Client: This site on kinase-associated protein B from Marinococcus mixes lysines and arginines with glutamates, exposed backbone and small nonpolar patches. How can a 64-residue minibinder cover it without leaving charges and polar groups unpartnered?

The target sequence is MEQYRFPYKSGVYVGIPVKENPEQWLMEVQIVLEHPRQGDLHQPKKTNVPIFHERRALAEKEKIWVQKKAVKPLETVPDMTYKESLRQAFDAYEQELESKEDEFSQKSLKTLHAVKADYERQKLL

The starting binder is QSLFEQQDEVFDYLDKNGKSPAGYEYALKQARRLAKKLSPEEGEDFLDQFFTFWEMILKEAEEQ

A model of the two together, with the target as the first chain:
């Protein structure tokens, strides 16, 4: 049971591979290490984009395809439940955005508050 | 060389060279060329994963 760190749409997670194809692993999410950034992945830190995406962290046991080279072995895995990891990752990202006064951070924070409401409705926070 | 192998090579190059501006720019140029050879959906997913992997590489470098 070897656990891996992997990125997905600017979030970072710990999980296990459950299936593969030639270039990708199907990764099953166990915990959240970093909450995904809001906005456009292709235009990082830009406020004035056609669509400023709202992004939630992947759910516990959600499965997504990730390029094999991006999946890295993890020597030390935090001893946390999914819910605890989501709280920690969310709070760290929210605090980061609150500490900044630039337009991108302010728009990201406003967007993140809608995401927070969703987590609260699901009792994940 | 298959499209699968080309995707792997772009990610391998980014992993090894993506911390420098020149390495990143070259990798991004190759990633965009390859994405055009894929279906629109596959190309968008490939580029999403490229940018996300690059951000993880940079963050890991800061932690060391």
């Amino acid at each position: 049971m070897e656990q891996y760190r992997f990125p997905y749409k600017s979030g970072v997670y710990v999980g296990i591979p459950v299936k593969e194809n030639p270039e990708q692993w199907l990764m099953e999410v166990q915990i959240v290490l970093e909450h995904p950034r809001q906005g456009d992945l292709h235009q990082p830190k830009k406020t004035n984009v056609p669509i400023f995406h709202e992004r939630r962290a992947l759910a516990e046991k959600e499965k997504i395809w990730v390029q094999k080279k991006a999946v890295k072995p993890l020597e030390t895995v935090p001893d946390m439940t999914y819910k605890e990891s989501l709280r920690q990752a969310f709070d760290a990202y929210e605090q980061e955005l609150e500490s900044k006064e630039d337009e991108f951070s302010q728009k990201s924070l406003k967007t993140l508050h809608a995401v927070k409401a969703d987590y609260e409705r699901q009792k994940l926070l | 060389q298959s499209l699968f192998e080309q995707q792997d090579e772009v990610f391998d190059y980014l992993d090894k060279n993506g911390k420098s501006p020149a390495g990143y720019e070259y990798a991004l140029k190759q990633a965009r060329r390859l994405a055009k050879k894929l279906s629109p959906e596959e190309g968008e997913d490939f580029l999403d994963q490229f940018f996300t992997f690059w951000e993880m590489i940079l963050k890991e470098a800061e932690e060391q």

Consultant: All structures and binding outcomes here are computed, not measured. Initially, the binder's helix 1 lies against the target's Glu23, Gln67 and Lys69, while helix 3 reaches the target's Arg5 to Ser10 stretch, Glu34 and His42. Each candidate is compared with the running best, which begins as this design.

Client: How does K59Q alter the interaction with the target?

Consultant: The predicted interaction is diminished. Lys59, in helix 3, forms a salt bridge with the target's Glu34. Glutamine has no charge to offer, which may be why the candidate finds no reliable pose.

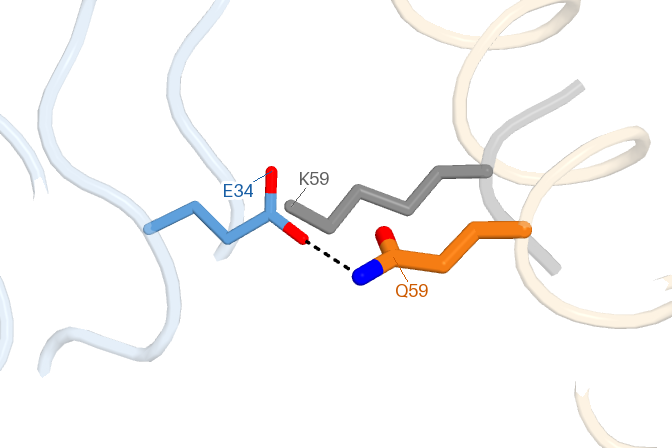
K59Q is shown beside the target's Glu34, with the old side chain gray, the new one orange and target residues blue. The close-ups each come from a single predicted structure, whose polar contacts are dashed; some don't hold up in repeat predictions, and the text doesn't count them.

Client: Does F46S give the target a stronger partner?

Consultant: No, a weaker one is predicted. Phe46 in helix 3 only grazes the target's Gln67, so its contacts hardly explain why the docking becomes uncertain. The ring might support the binder's own fold.

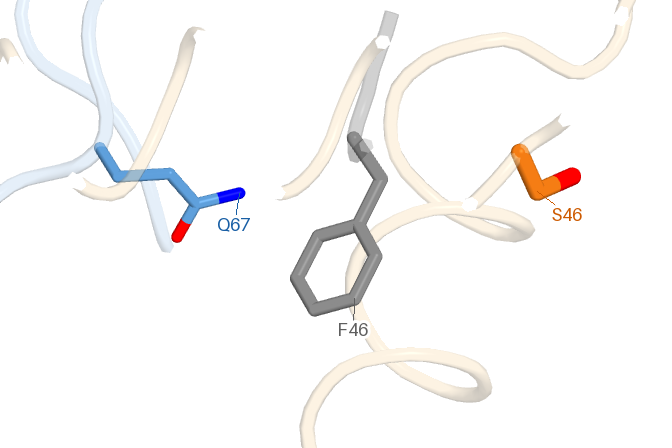
F46S is laid onto the earlier design's pose, near the target's Gln67.

Client: Is Q49A+T52V an upgrade or a downgrade?

Consultant: A predicted downgrade, with no dependable pose. In helix 3, Gln49 hydrogen-bonds to the target's backbone at Trp65 and Gln67, and Thr52 does so at Lys9 and Ser10. Neither new side chain can form such bonds, though this candidate cannot separate their effects.

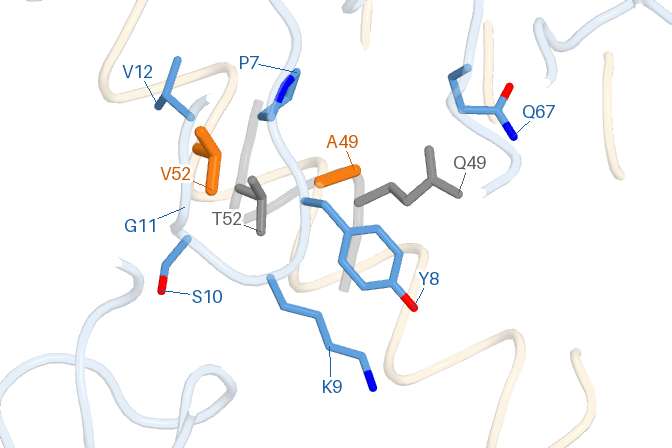
Q49A+T52V is shown with the target's Pro7 to Val12 and Gln67.

Client: Would D15W+F51H hurt the binder's grip?

Consultant: Yes, binding is expected to weaken. Asp15 in helix 1 pairs with the target's Lys72, and Phe51 in helix 3 rests against the target's His42. Losing the charge, making the ring more polar, or both could explain the unsettled complex.

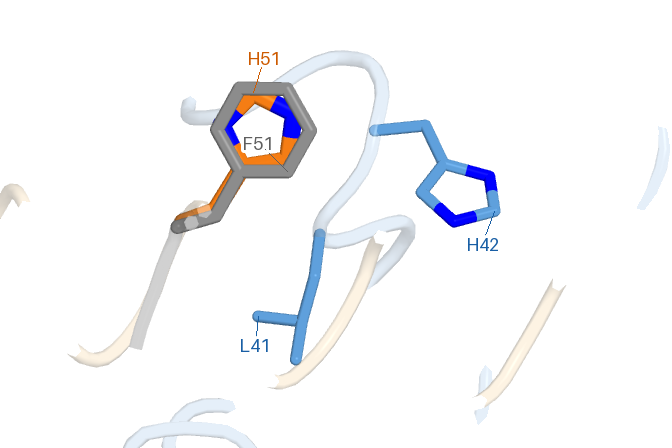
F51H is shown with the target's Leu41 and His42.

Client: What does L47A do to the interaction?

Consultant: It diminishes it in the model. Leu47 in helix 3 also leans on the target's His42. Alanine is probably too short to cover that ring, and the candidate cannot be placed with confidence.

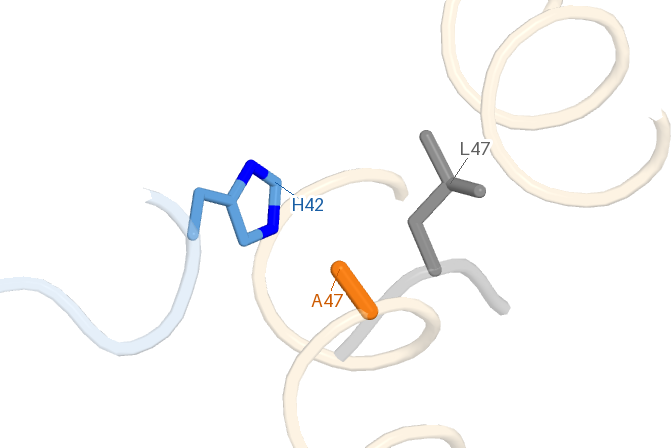
L47A is shown beside the target's His42.

Client: Does F51S+E60R make a stronger partner than the running best?

Consultant: No, a weaker one by prediction, without a clear binding mode. Serine removes the ring that meets the target's His42, while arginine reverses the charge of helix 3's Glu60, which pairs with the target's Arg5. Either swap could be responsible.

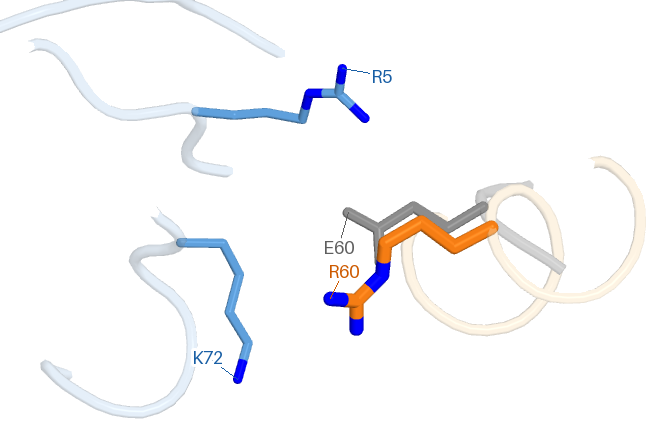
E60R is shown with the target's Arg5 and Lys72.

Client: For binding, is F53E an upgrade or a downgrade?

Consultant: A computed downgrade. Phe53 in helix 3 lies against the target's Lys69, Ala70 and Lys72. Glutamate might seem suited to lysines, yet it yields no trustworthy pose. This spot probably presents their hydrocarbon stems, which suit a ring better.

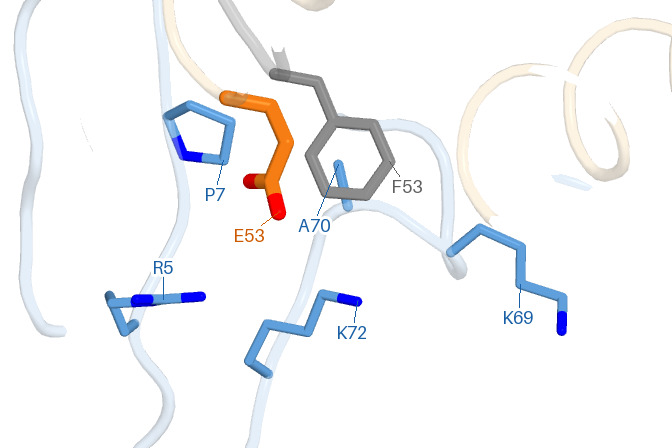
F53E is shown among the target's Arg5, Pro7, Lys69, Ala70 and Lys72.

Client: Would E55R hurt the grip?

Consultant: No, predicted binding improves greatly, and this becomes the running best. Glu55 in helix 3 merely brushes the target's Ser10 and Pro44. Arginine forms a salt bridge with the target's Glu34 and a hydrogen bond to its Ser10 backbone, which apparently outweigh lying against the target's like-charged Arg37. Other contacts shift too: the binder's Asp8 takes over from Gln7 in hydrogen-bonding to the target's Gln67.

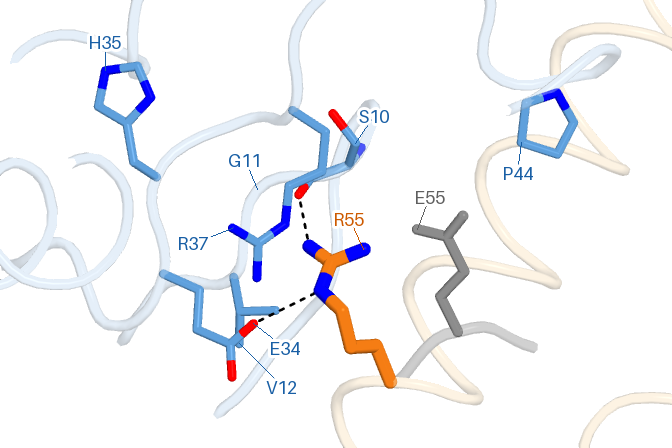
E55R is shown with target residues including Ser10, Glu34, Arg37 and Pro44.

Client: With Arg55 carried forward, how does D15S alter the interaction?

Consultant: The modelled interaction is sharply diminished, and the pose becomes unreliable. Serine cannot keep Asp15's salt bridge to the target's Lys72, suggesting that polarity without charge is insufficient here.

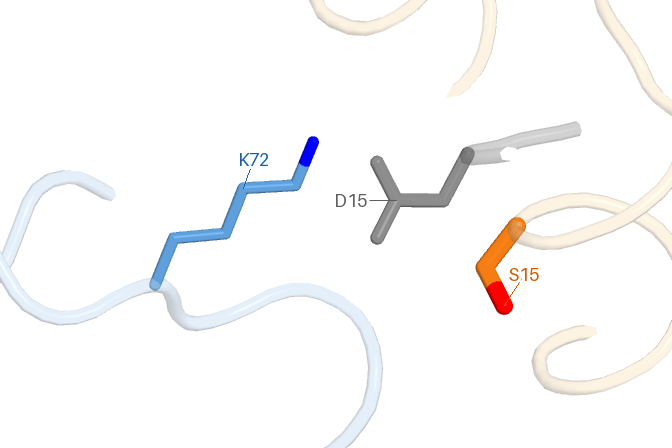
D15S is shown beside the target's Lys72.

Client: Does T52Y+M56E give the target a stronger partner?

Consultant: No, a far weaker one is predicted, with no settled placement. Thr52 fits against the target's Pro7 and Ser10, where tyrosine may be too bulky. Met56, a turn further along helix 3, touches target residues including Phe6, Pro7 and Val12, where glutamate would risk burying a charge. Their shares of the loss are unknown.

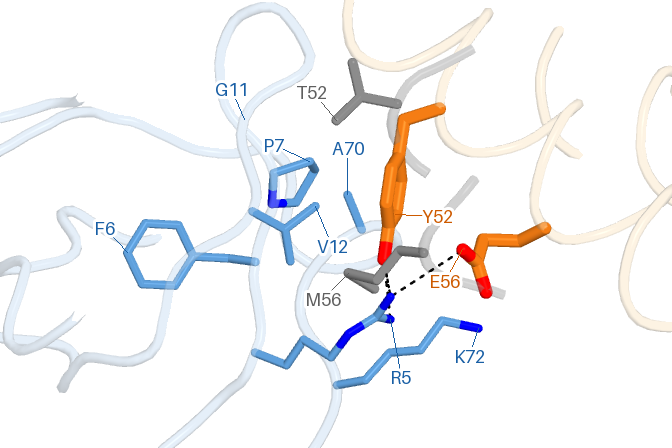
T52Y+M56E is shown with target residues including Arg5, Phe6, Pro7 and Val12.

Client: Is T52V alone an upgrade or a downgrade?

Consultant: A large predicted downgrade, leaving the docking in doubt. Valine is nearly threonine's shape but has a methyl in place of the hydroxyl. That points to the hydrogen bond with the target's Ser10 backbone as important in this design.

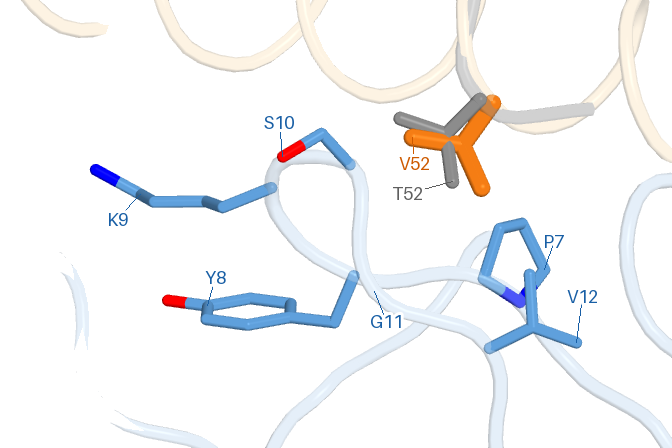
T52V is shown against the target's Pro7 to Val12.

Client: Would D8L hurt the binder's hold?

Consultant: Yes, computed binding falls steeply, and no convincing complex emerges. Asp8 in helix 1 hydrogen-bonds to the target's Gln67 and touches its Lys69. Leucine is similar in size but would presumably leave that glutamine unpartnered.

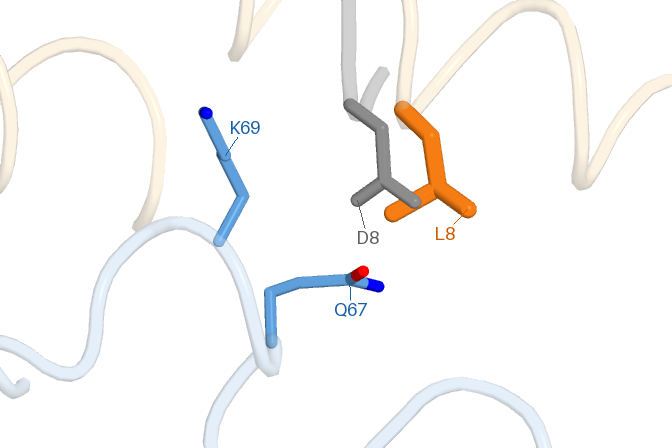
D8L is shown with the target's Gln67 and Lys69.

Client: How does E60K change the interaction?

Consultant: It is greatly diminished in the prediction. In the running best, Glu60 pairs with the target's Lys72, whereas lysine only skims the target's Arg5. A positive side chain loses the salt bridge and is probably repelled by both residues.

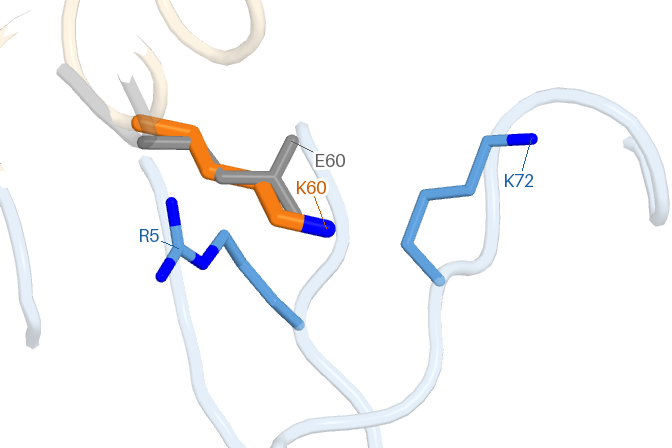
E60K is shown near the target's Arg5 and Lys72.

Client: Does Q7K make a stronger partner?

Consultant: No, the model gives a much weaker one, with an uncertain pose. Gln7 in helix 1 now scarcely reaches the target's Gln67, so its contacts don't explain the drop. Extra positive charge facing a lysine-rich surface is one possibility.

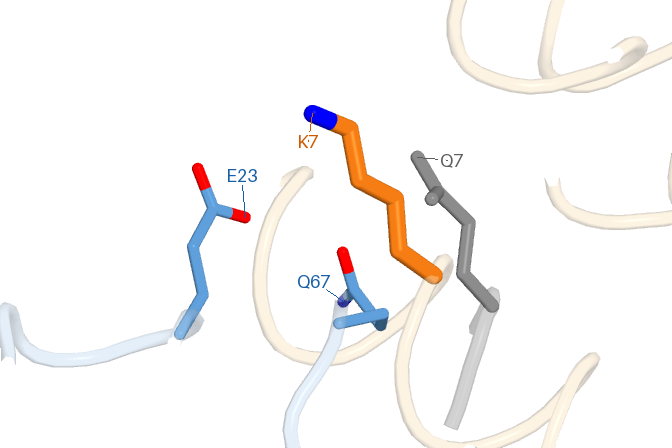
Q7K is shown with the target's Glu23 and Gln67.

Client: Is D8F an upgrade or a downgrade?

Consultant: A large downgrade in predicted binding. Phenylalanine still touches the target's Lys69 but loses the hydrogen bond to its Gln67, and the binder's Gln49 loses one to the target's Pro7 backbone. New salt bridges, from the binder's Asp15 and Asp45 to the target's Lys69 and Lys9 respectively, don't compensate. As with leucine, position 8 seems to need a polar group.

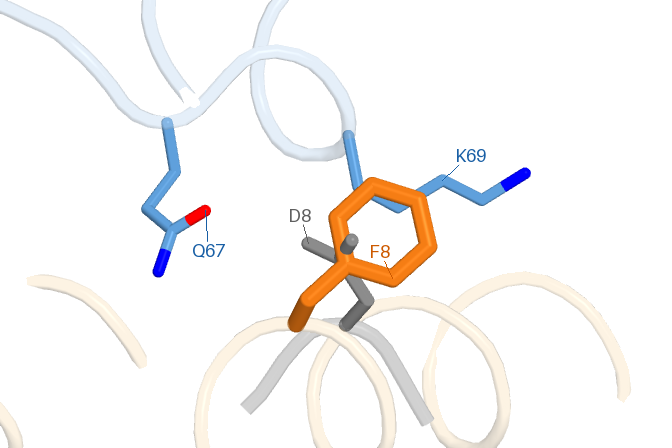
D8F is shown beside the target's Gln67 and Lys69.

Client: Would D8E+Q49N hurt the grip?

Consultant: No, it is expected to improve it, and both swaps join the running best. The longer Glu8 keeps the bond to the target's Gln67 and adds hydrogen bonds to its backbone at Lys68 and Lys69. Asn49 bonds to the target's backbone at Lys9, replacing Gln49's bonds at Pro7 and Tyr8, while the binder's Thr52 loses its bond to the target's Ser10. The new backbone bonds plausibly help, but neither swap can be credited alone.

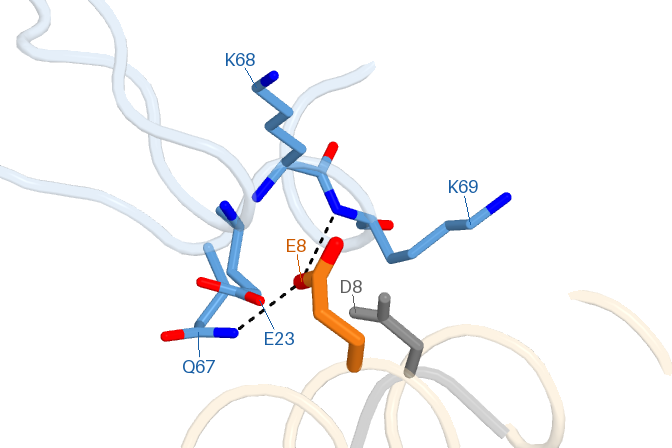
D8E is shown with the target's Glu23, Gln67, Lys68 and Lys69.

Client: How does E8N alter the interaction?

Consultant: The predicted interaction is enhanced, making this the running best. Asn8 retains the hydrogen bonds to the target's Gln67, Lys68 and Lys69, and adds bonds to the side chain and backbone of its Glu23. An amide can donate as well as accept hydrogen bonds, and it avoids setting one acid beside another, which probably explains the gain.

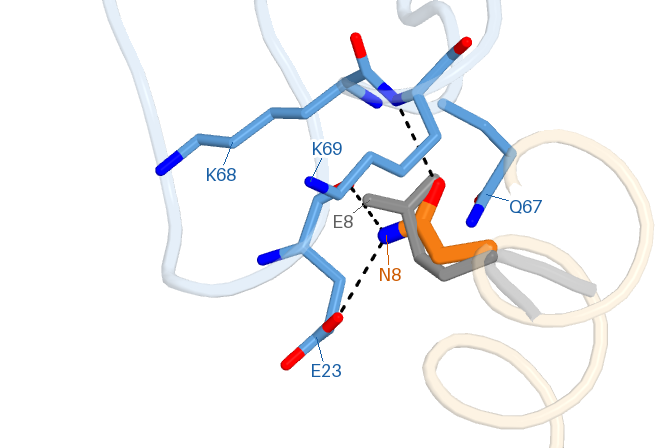
E8N is shown among the target's Glu23, Gln67, Lys68 and Lys69.

Client: Which design is best overall?

Consultant: The one carrying D8N+Q49N+E55R relative to the start. Its predicted binding is far better, and its interface is modelled with confidence.

Its sequence is QSLFEQQNEVFDYLDKNGKSPAGYEYALKQARRLAKKLSPEEGEDFLDNFFTFWRMILKEAEEQ

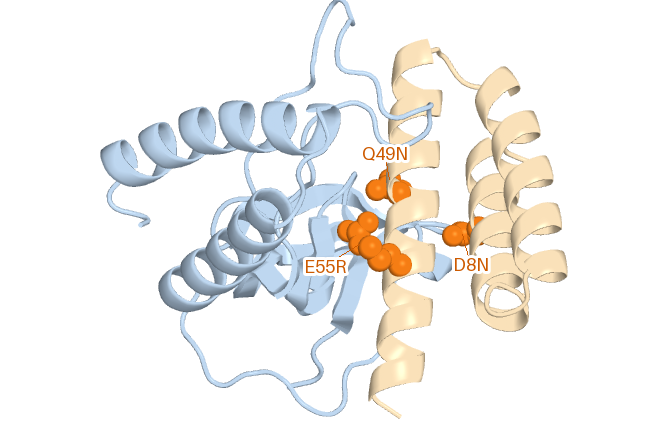
The final complex shows the target in pale blue and the binder in pale orange, with the side chains changed by D8N+Q49N+E55R as orange spheres.

Client: What does this target want from a binder?

Consultant: The predictions favor charges matched locally: binder Arg55 and Lys59 toward the target's Glu34, and binder Asp15 and Glu60 toward its Lys72. They favor hydrogen bonds to exposed target backbone from the binder's Asn8 and Thr52, with Asn49 fitting that pattern though never tested alone.

They also favor keeping the binder's nonpolar cover, with Leu47 and Phe51 on the target's His42, and Phe53 and Met56 around its Pro7. The evidence for Phe51 and Met56 comes only from paired swaps. The binder's Phe46 and Gln7 are best retained too, for less clear reasons.

They disfavor hydrophobic side chains at binder position 8, positive charge at 7 or 60, an acid at 53, losing the hydroxyl at 52, and neutralizing 15 or 59.